**Researcher:** The target is multifunctional methyltransferase subunit TRM112-like protein: MKLLTHNMLTSHVKGVTKGYPLIIKATEVKVNELDFNAQFVSRMIPKLEWPALVQAAEWLGQSQELPDTLIPDYENDEEFLRKVHRVLLEVEVIEGCLQCPESGREFPISKGVPNMLLNEGE

The starting minibinder is: SALDKVKSIKEKFVSGEITLEEFRKEIRKIIKEDPNIDFFDLLSILMPDKSPSAQIQAAILDVVDAYLSQ

Here is the predicted structure of the unmutated complex.
Amino acid sequence: MKLLTHNMLTSHVKGVTKGYPLIIKATEVKVNELDFNAQFVSRMIPKLEWPALVQAAEWLGQSQELPDTLIPDYENDEEFLRKVHRVLLEVEVIEGCLQCPESGREFPISKGVPNMLLNEGE
Amino acid sequence: SALDKVKSIKEKFVSGEITLEEFRKEIRKIIKEDPNIDFFDLLSILMPDKSPSAQIQAAILDVVDAYLSQ
């Protein structure tokens, strides 16, 4: 699971209203190099819930890469965009789970794929 | 347009006219036939808010993974 994907996921457990961000409980994390695309990263940033990305980075020991708030003129700061690229796209949770912060329901991550499907009646 | 096709396929999936497996195949076909699709426009169609259903969320995960694995 890339942190881009984590940023888009919410808990849909019945009765949950504050199921975001999902808590990351990683048991295996890998960093996989990808070709850097500055335009993609700079266009993605305004679509992200930035506080949730910072939180996810902290859970994965990547807190030193990202500031708590977006910097001004980040589109022209290649060093910043490369840090976002690394955290957003290159850090992958391979094994673990995502946990709903309200209900405590766990969604397994296996081979880098979170299973967000709910059972009947959930 | 390719984005209009994505919107149509999503509506069929949400209505239950097609299965998740059919949805996956159709979206992959659209992306393959039009590799210049803007990923952000694609996301806007698939995930117009932050609270999609679990079924939609699972389908979006597969589309995102397919797009990023190109």

All structures and binding outcomes here are predicted, and none is measured.

Does the Met47Thr mutant retain less affinity than our template, the starting design?

**Modeller:** No, its predicted affinity is about the same, so the template stays. Met47, in a binder loop, rests against target Met8. The shorter threonine makes no lasting contact, which suggests this one is dispensable.

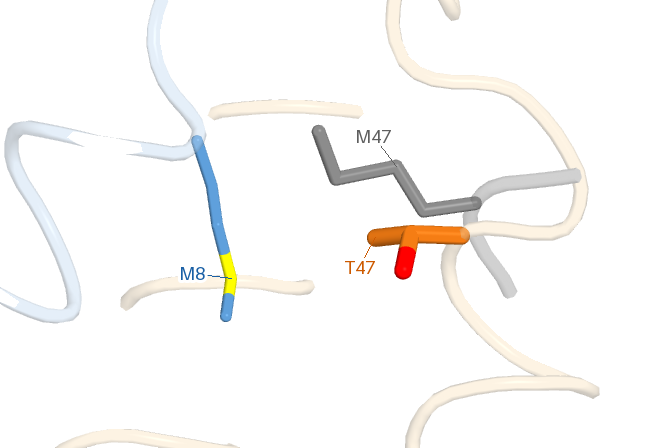
Met47Thr beside target Met8, with the old side chain gray, the new one orange and the target blue. The close-ups each come from a single predicted structure, whose polar contacts are dashed; only those that persist from model to model count as bonds in the text.

**Researcher:** Does Phe40Ala enhance binding?

**Modeller:** No, it reduces predicted binding. Binder Phe40, on helix 3, lies against the target's Phe40, Arg43, Met44 and Lys47. With alanine the binder cannot be placed confidently, probably because a methyl group cannot cover the surface that the ring does.

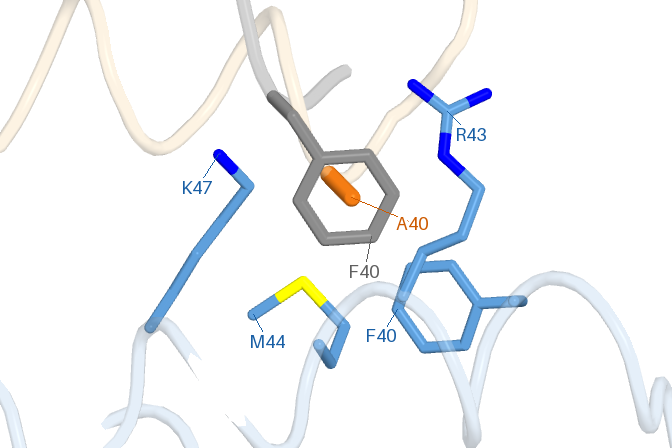
Binder Phe40Ala facing target Phe40, Arg43, Met44 and Lys47.

**Researcher:** Would you expect Ala54Ser to loosen the binder's hold?

**Modeller:** No, the modelled hold is essentially unchanged, and alanine stays. Either small residue on helix 4 touches target Leu118. Elsewhere, binder Leu20 picks up target Leu117, while binder Phe39 loses target Leu4.

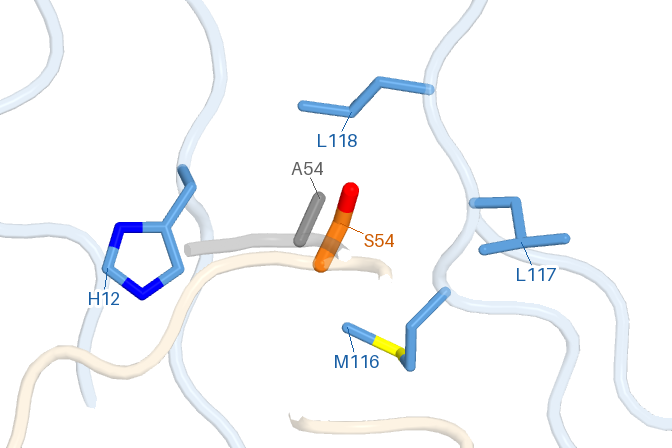
Ala54Ser near target His12, Met116, Leu117 and Leu118.

**Researcher:** Does the design bind better with Phe40Ala+Leu61Met?

**Modeller:** No, it is predicted to bind far worse. Besides removing the ring, this alters helix 4's Leu61, which sits against target Thr5, Leu9 and Pro114, and no reliable complex emerges. The drop exceeds that of Phe40Ala alone, so flexible methionine may fit less well than branched leucine.

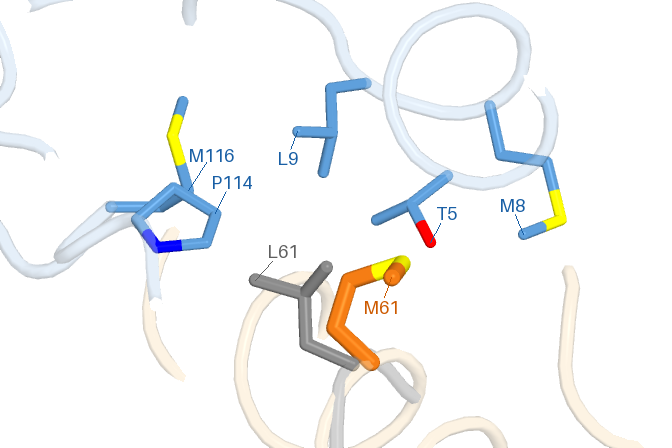
Leu61Met, overlaid on the template's pose, with target Thr5, Met8, Leu9, Pro114 and Met116.

**Researcher:** Does Asp38Trp+Ala58Glu disrupt association with the target?

**Modeller:** Yes, predicted association is severely disrupted. In the template, loop residue Asp38 forms a salt bridge with target Arg43, and Ala58 on helix 4 meets target Leu117. The mutant's placement is uncertain. Tryptophan cannot supply the charge, and glutamate puts one beside a nonpolar side chain, so either could be responsible.

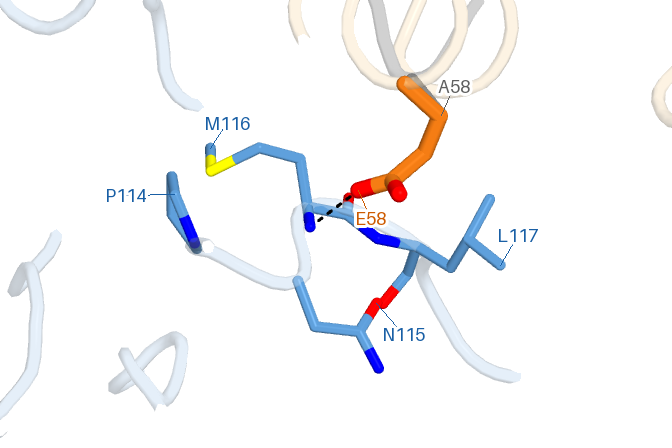
Ala58Glu beside target Pro114, Asn115, Met116 and Leu117.

**Researcher:** Does Leu43Arg+Gln57Leu retain less affinity than the template?

**Modeller:** Yes, far less is predicted, with no dependable binding arrangement. Binder Leu43 on helix 3 normally contacts target Met8. Binder Gln57 on helix 4 lies against target Leu9 and Met116 and hydrogen-bonds to the backbone of target Thr10. Arginine brings charge to a greasy contact and leucine cannot make that bond, but their effects are not separated.

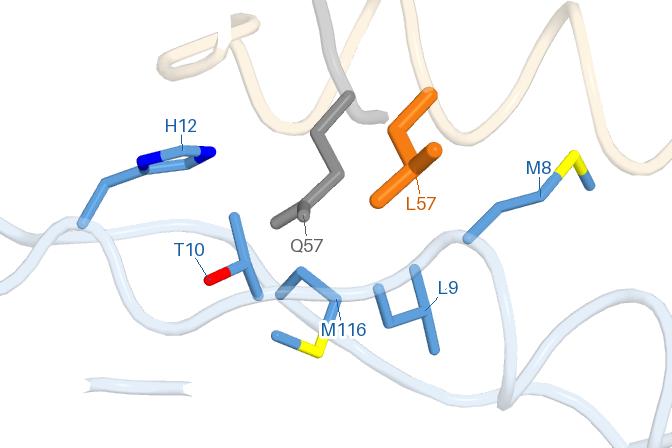
Gln57Leu among target Met8, Leu9, Thr10, His12 and Met116.

**Researcher:** Does Ala58Gln enhance binding?

**Modeller:** Yes, it enhances predicted binding, and this mutant becomes the template. Glutamine keeps alanine's contact with target Leu117 and adds hydrogen bonds to the backbone of target Pro114 and Met116. Its neutral amide reaches polar groups in that loop which alanine cannot engage, plausibly explaining the gain.

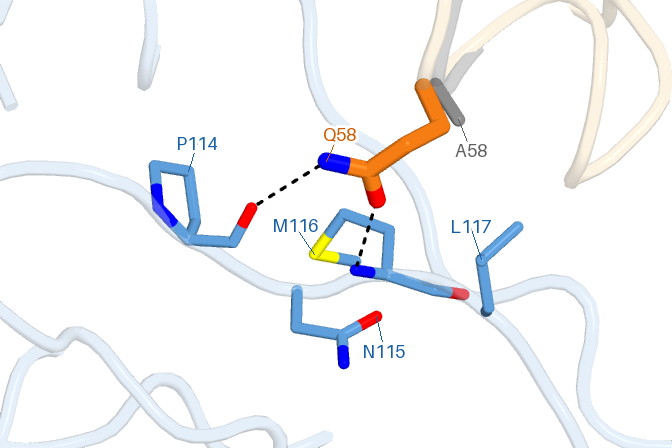
Ala58Gln alongside target Pro114, Asn115, Met116 and Leu117.

**Researcher:** Would you expect Lys50Asn to loosen the hold?

**Modeller:** No, the expected hold is about the same, and the template keeps lysine. This binder loop residue forms a salt bridge with target Glu49, whereas asparagine finds no regular partner. Water may compete for those charges, making the pair worth little.

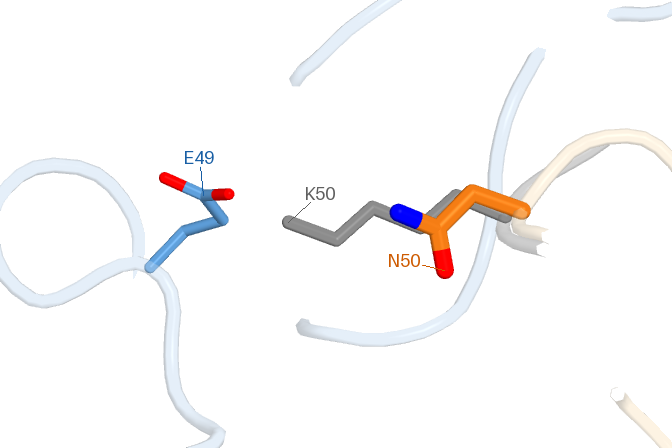
Lys50Asn near target Glu49.

**Researcher:** Is binding better with Gln55Ile+Leu68Phe?

**Modeller:** Yes, far better in the prediction, and both helix 4 mutations enter the template. Position 55 only grazes target Leu117 before and after. Phe68, like the leucine, meets target Lys2, Leu4, Phe40 and Leu89. The larger ring may fill that site more fully, though neither mutation is tested alone. The gain comes despite binder Phe39, Leu43 and Lys50 losing their contacts with target Met44, Met8 and Glu49, respectively.

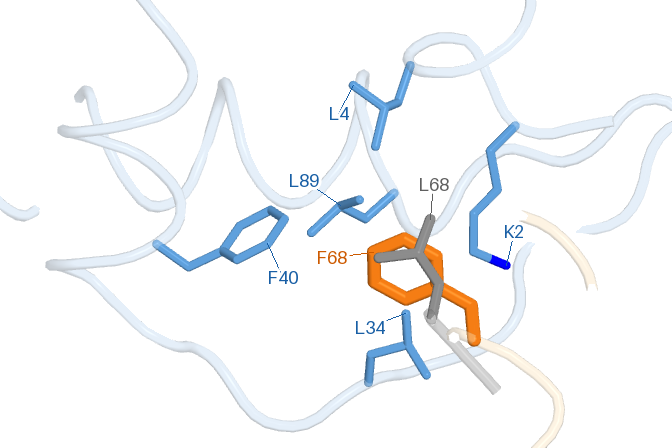
Leu68Phe among target Lys2, Leu4, Leu34, Phe40 and Leu89.

**Researcher:** Does Ala54Leu+Phe68Glu disrupt association?

**Modeller:** Yes, modelled association suffers greatly, and the binder's position becomes unclear. Binder Ala54 now sits against target His12, where leucine might crowd it. Glutamate at 68 replaces the ring with a charge in a mostly hydrophobic site. Both could contribute.

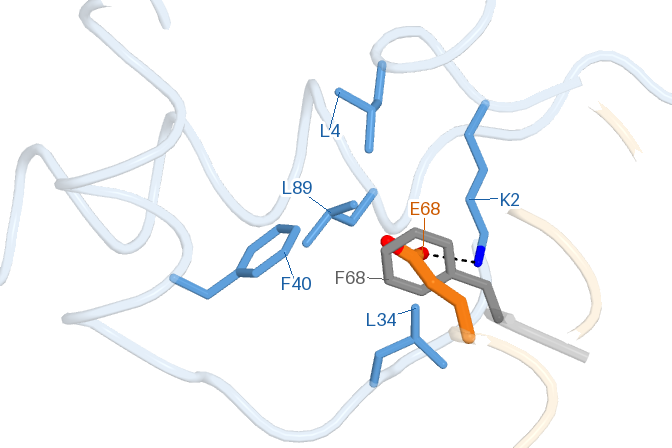
Phe68Glu with target Lys2, Leu4, Leu34, Phe40 and Leu89.

**Researcher:** Does the Leu61Ile mutant retain less affinity?

**Modeller:** No, it has more predicted affinity and becomes the template. Both isomers contact target Leu9, Pro114 and Met116, so those partners alone do not explain it. Isoleucine's different branching may adjust how the binder sits: its Phe39 regains target Met44 and its Leu43 and Met47 meet target Met8, although its Gln57 loses target His12.

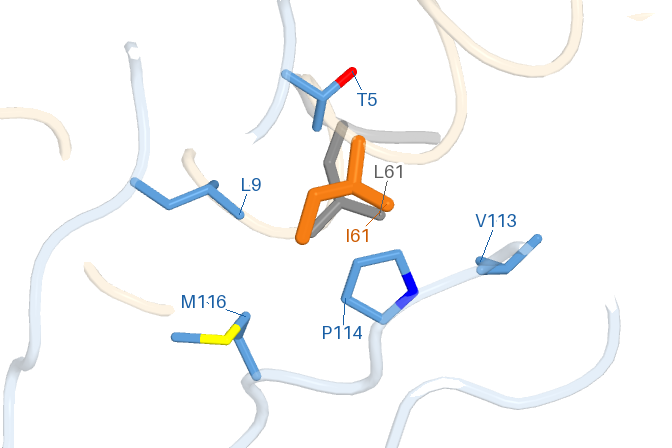
Leu61Ile facing target Thr5, Leu9, Val113, Pro114 and Met116.

**Researcher:** Does Phe40Val enhance binding?

**Modeller:** No, it sharply reduces computed binding. Valine still reaches target Arg43, Met44 and Lys47 but loses the target's Phe40, suggesting that ring size or aromatic contact matters. New contacts do not compensate, including a salt bridge from binder Asp41 to target Arg43 and a hydrogen bond from binder Ser44 to target Lys47.

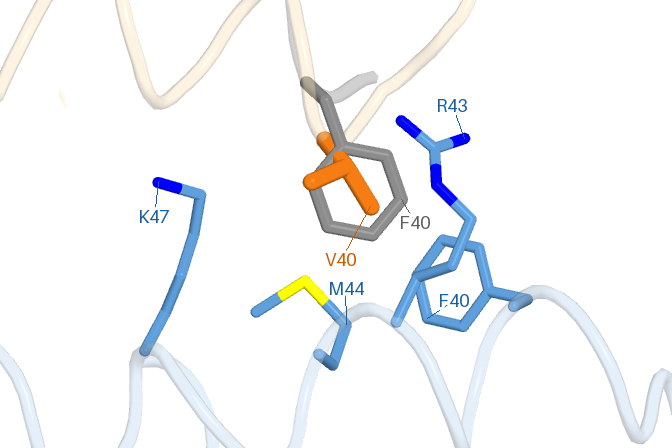
Binder Phe40Val beside target Phe40, Arg43, Met44 and Lys47.

**Researcher:** Would you expect Phe39Leu+Phe40Val to loosen the hold?

**Modeller:** Yes, the predicted hold is much looser. On helix 3, Phe39 spans target Leu4, Phe40 and Met44, while leucine keeps only target Phe40. Binder Leu43 picks up target Leu4 and Met44, but binder Phe68 loses target Leu4 and Phe40. Val40 keeps all the ring's partners this time, yet valine alone is already very costly, so leucine's share is unclear.

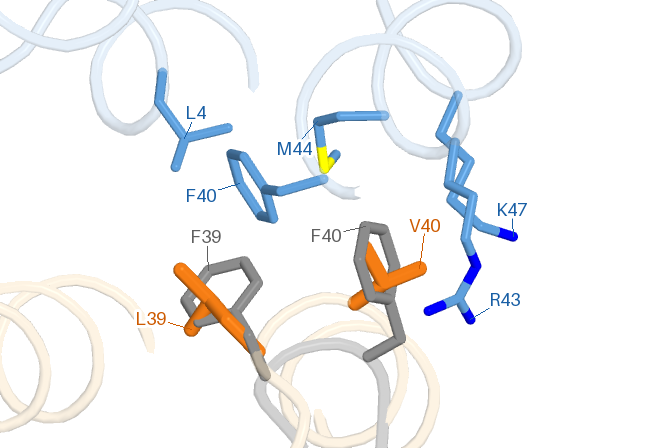
Binder Phe39Leu+Phe40Val with target Leu4, Phe40, Arg43, Met44 and Lys47.

**Researcher:** Does the design bind better with Phe40Ser+Ser53Met?

**Modeller:** No, modelled binding is far worse. Serine at 40 gives up the ring's packing and merely brushes target Lys47. Loop position 53 hardly reaches target His12 with either side chain, though binder Gln57 regains that contact. Given the other mutations at 40, the missing ring is the likelier cause.

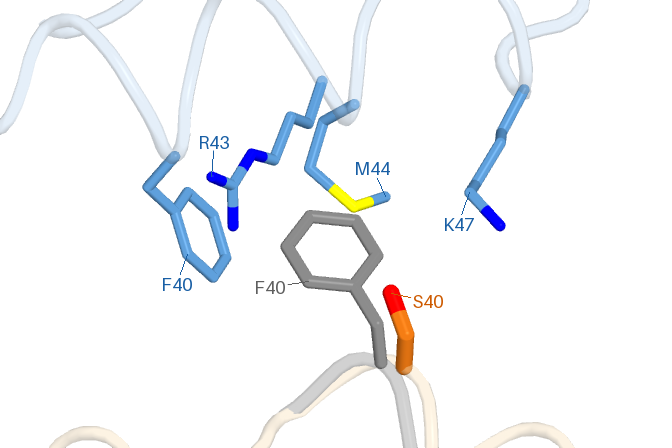
Binder Phe40Ser opposite target Phe40, Arg43, Met44 and Lys47.

**Researcher:** Does Phe68Gln disrupt association?

**Modeller:** Yes, a large disruption is predicted. Glutamine keeps target Lys2 but loses target Leu4, Phe40 and Leu89, the ring's hydrophobic partners. This single mutation shows that position 68 matters in its own right, apparently through nonpolar packing.

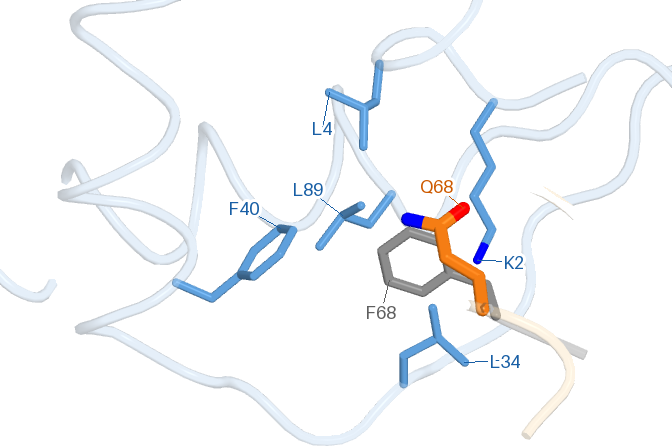
Phe68Gln near target Lys2, Leu4, Leu34, Phe40 and Leu89.

**Researcher:** Does Val64Ile retain less affinity than the template?

**Modeller:** No, computed affinity is about level, so valine stays. Val64 on helix 4 skims target Leu4, Thr5 and Met8. Isoleucine makes firmer contact with target Met8, but binder Met47 and Ile60 lose theirs, which looks like an even trade.

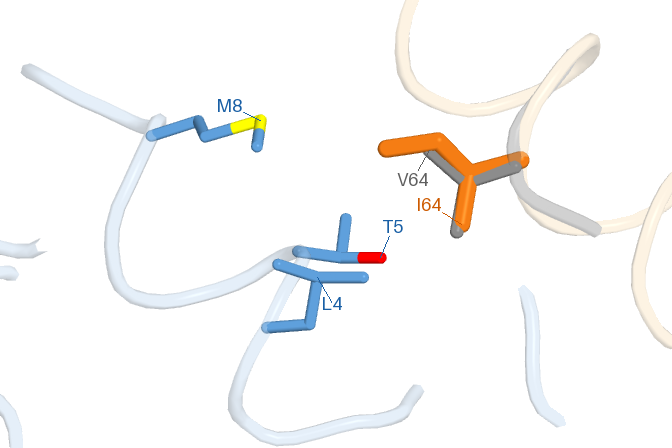
Val64Ile beside target Leu4, Thr5 and Met8.

**Researcher:** Does Phe39Leu+Ala54Pro enhance binding?

**Modeller:** No, predicted binding falls. Proline keeps alanine's contact with target His12. Leu39 again loses target Leu4 and Met44 to binder Leu43, and binder Phe68 again loses target Leu4 and Phe40, while binder Ile61 gains target Thr5. The recurring pattern suggests that Phe39 helps seat Phe68, though proline could also affect helix 4.

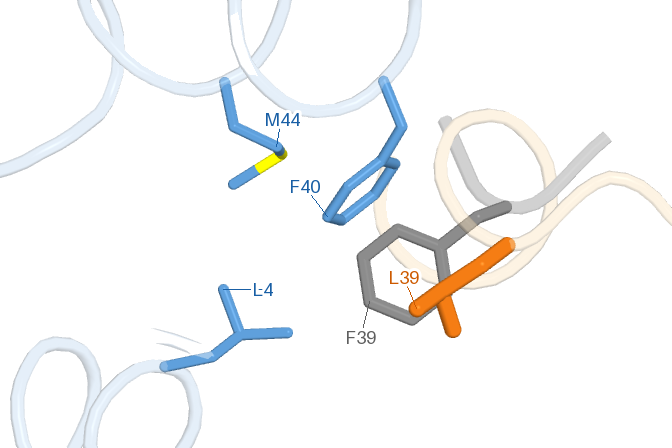
Phe39Leu facing target Leu4, Phe40 and Met44.

**Researcher:** Would you expect Met47Arg+Lys50Val to loosen the hold?

**Modeller:** No, the predicted hold is much the same, and the template is unchanged. Arginine preserves methionine's contact with target Met8, perhaps through its hydrocarbon stem. Valine gives up the salt bridge to target Glu49. Both binder loop positions again appear tolerant.

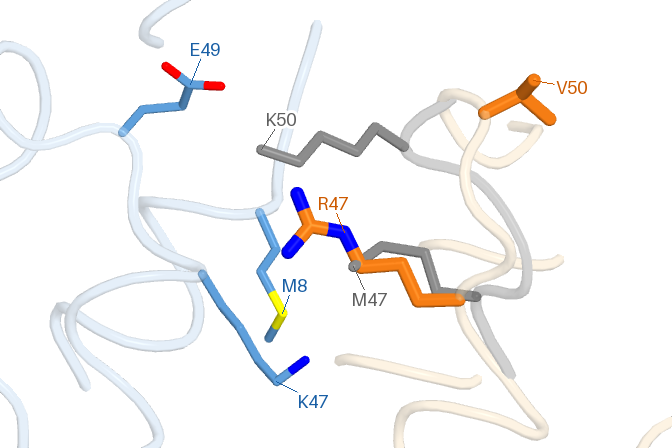
Met47Arg+Lys50Val with target Met8, Lys47 and Glu49.

**Researcher:** Is binding better with Leu20Phe+Ile60Ala?

**Modeller:** No, it is expected to be far worse. Leu20 on helix 2 has only a glancing contact with target Leu117, Ile60 on helix 4 leans on target Met8, and neither replacement maintains a target contact. Ile60 also loses that contact in the Val64Ile mutant without penalty, so disturbed packing within the binder may contribute, from either mutation.

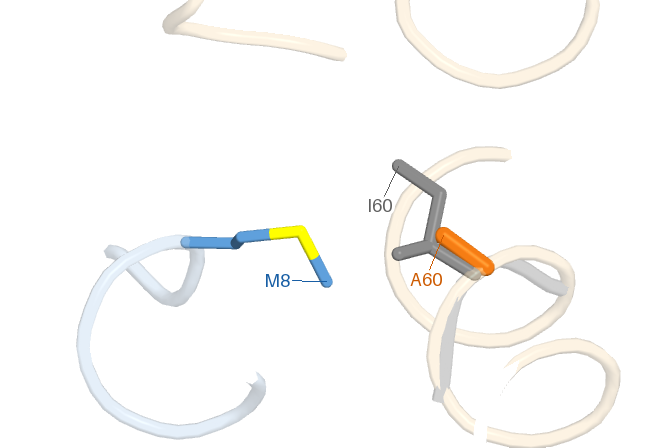
Ile60Ala near target Met8.

**Researcher:** Which design is best overall?

**Modeller:** The one carrying Gln55Ile+Ala58Gln+Leu61Ile+Leu68Phe, which is predicted to bind far better than the start, with a confidently modelled interface.

Its sequence is: SALDKVKSIKEKFVSGEITLEEFRKEIRKIIKEDPNIDFFDLLSILMPDKSPSAIIQQAIIDVVDAYFSQ

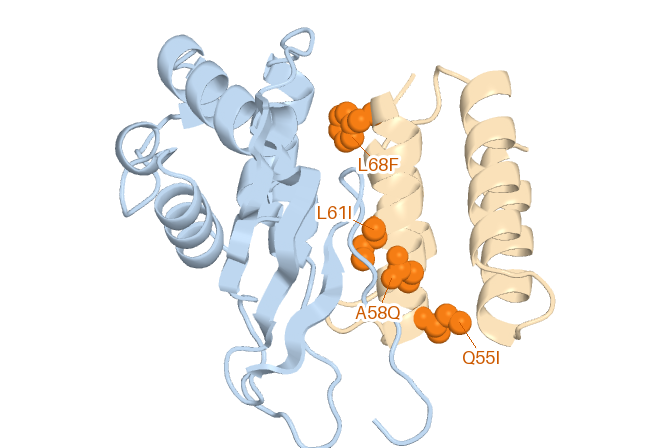
The final complex, with the target pale blue, the binder pale orange and side chains that differ from the start as orange spheres.

**Researcher:** What does this target want from a binder?

**Modeller:** The predictions favor aromatic rings at binder positions 39, 40 and 68, gathered around target Phe40 and together covering target Leu4, Met44 and Leu89. The evidence is firmest at 40 and 68, where single mutations are costly. At 61 they favor a branched hydrophobic residue, isoleucine over leucine, against target Leu9, Pro114 and Met116.

They also favor neutral amides that reach the target's loop backbone. Binder Gln58 bonds to target Pro114 and Met116, and binder Gln57 to target Thr10, although the latter's contribution is not isolated.

Binder loop positions 47 and 50 allow variety, and serine at 54 or isoleucine at 64 makes little difference. Avoid shrinking the binder's ring at 40 or making 68 polar. Its Leu20, Asp38, Leu43 and Ile60 change only in pairs that fare far worse, so keeping them is the cautious choice.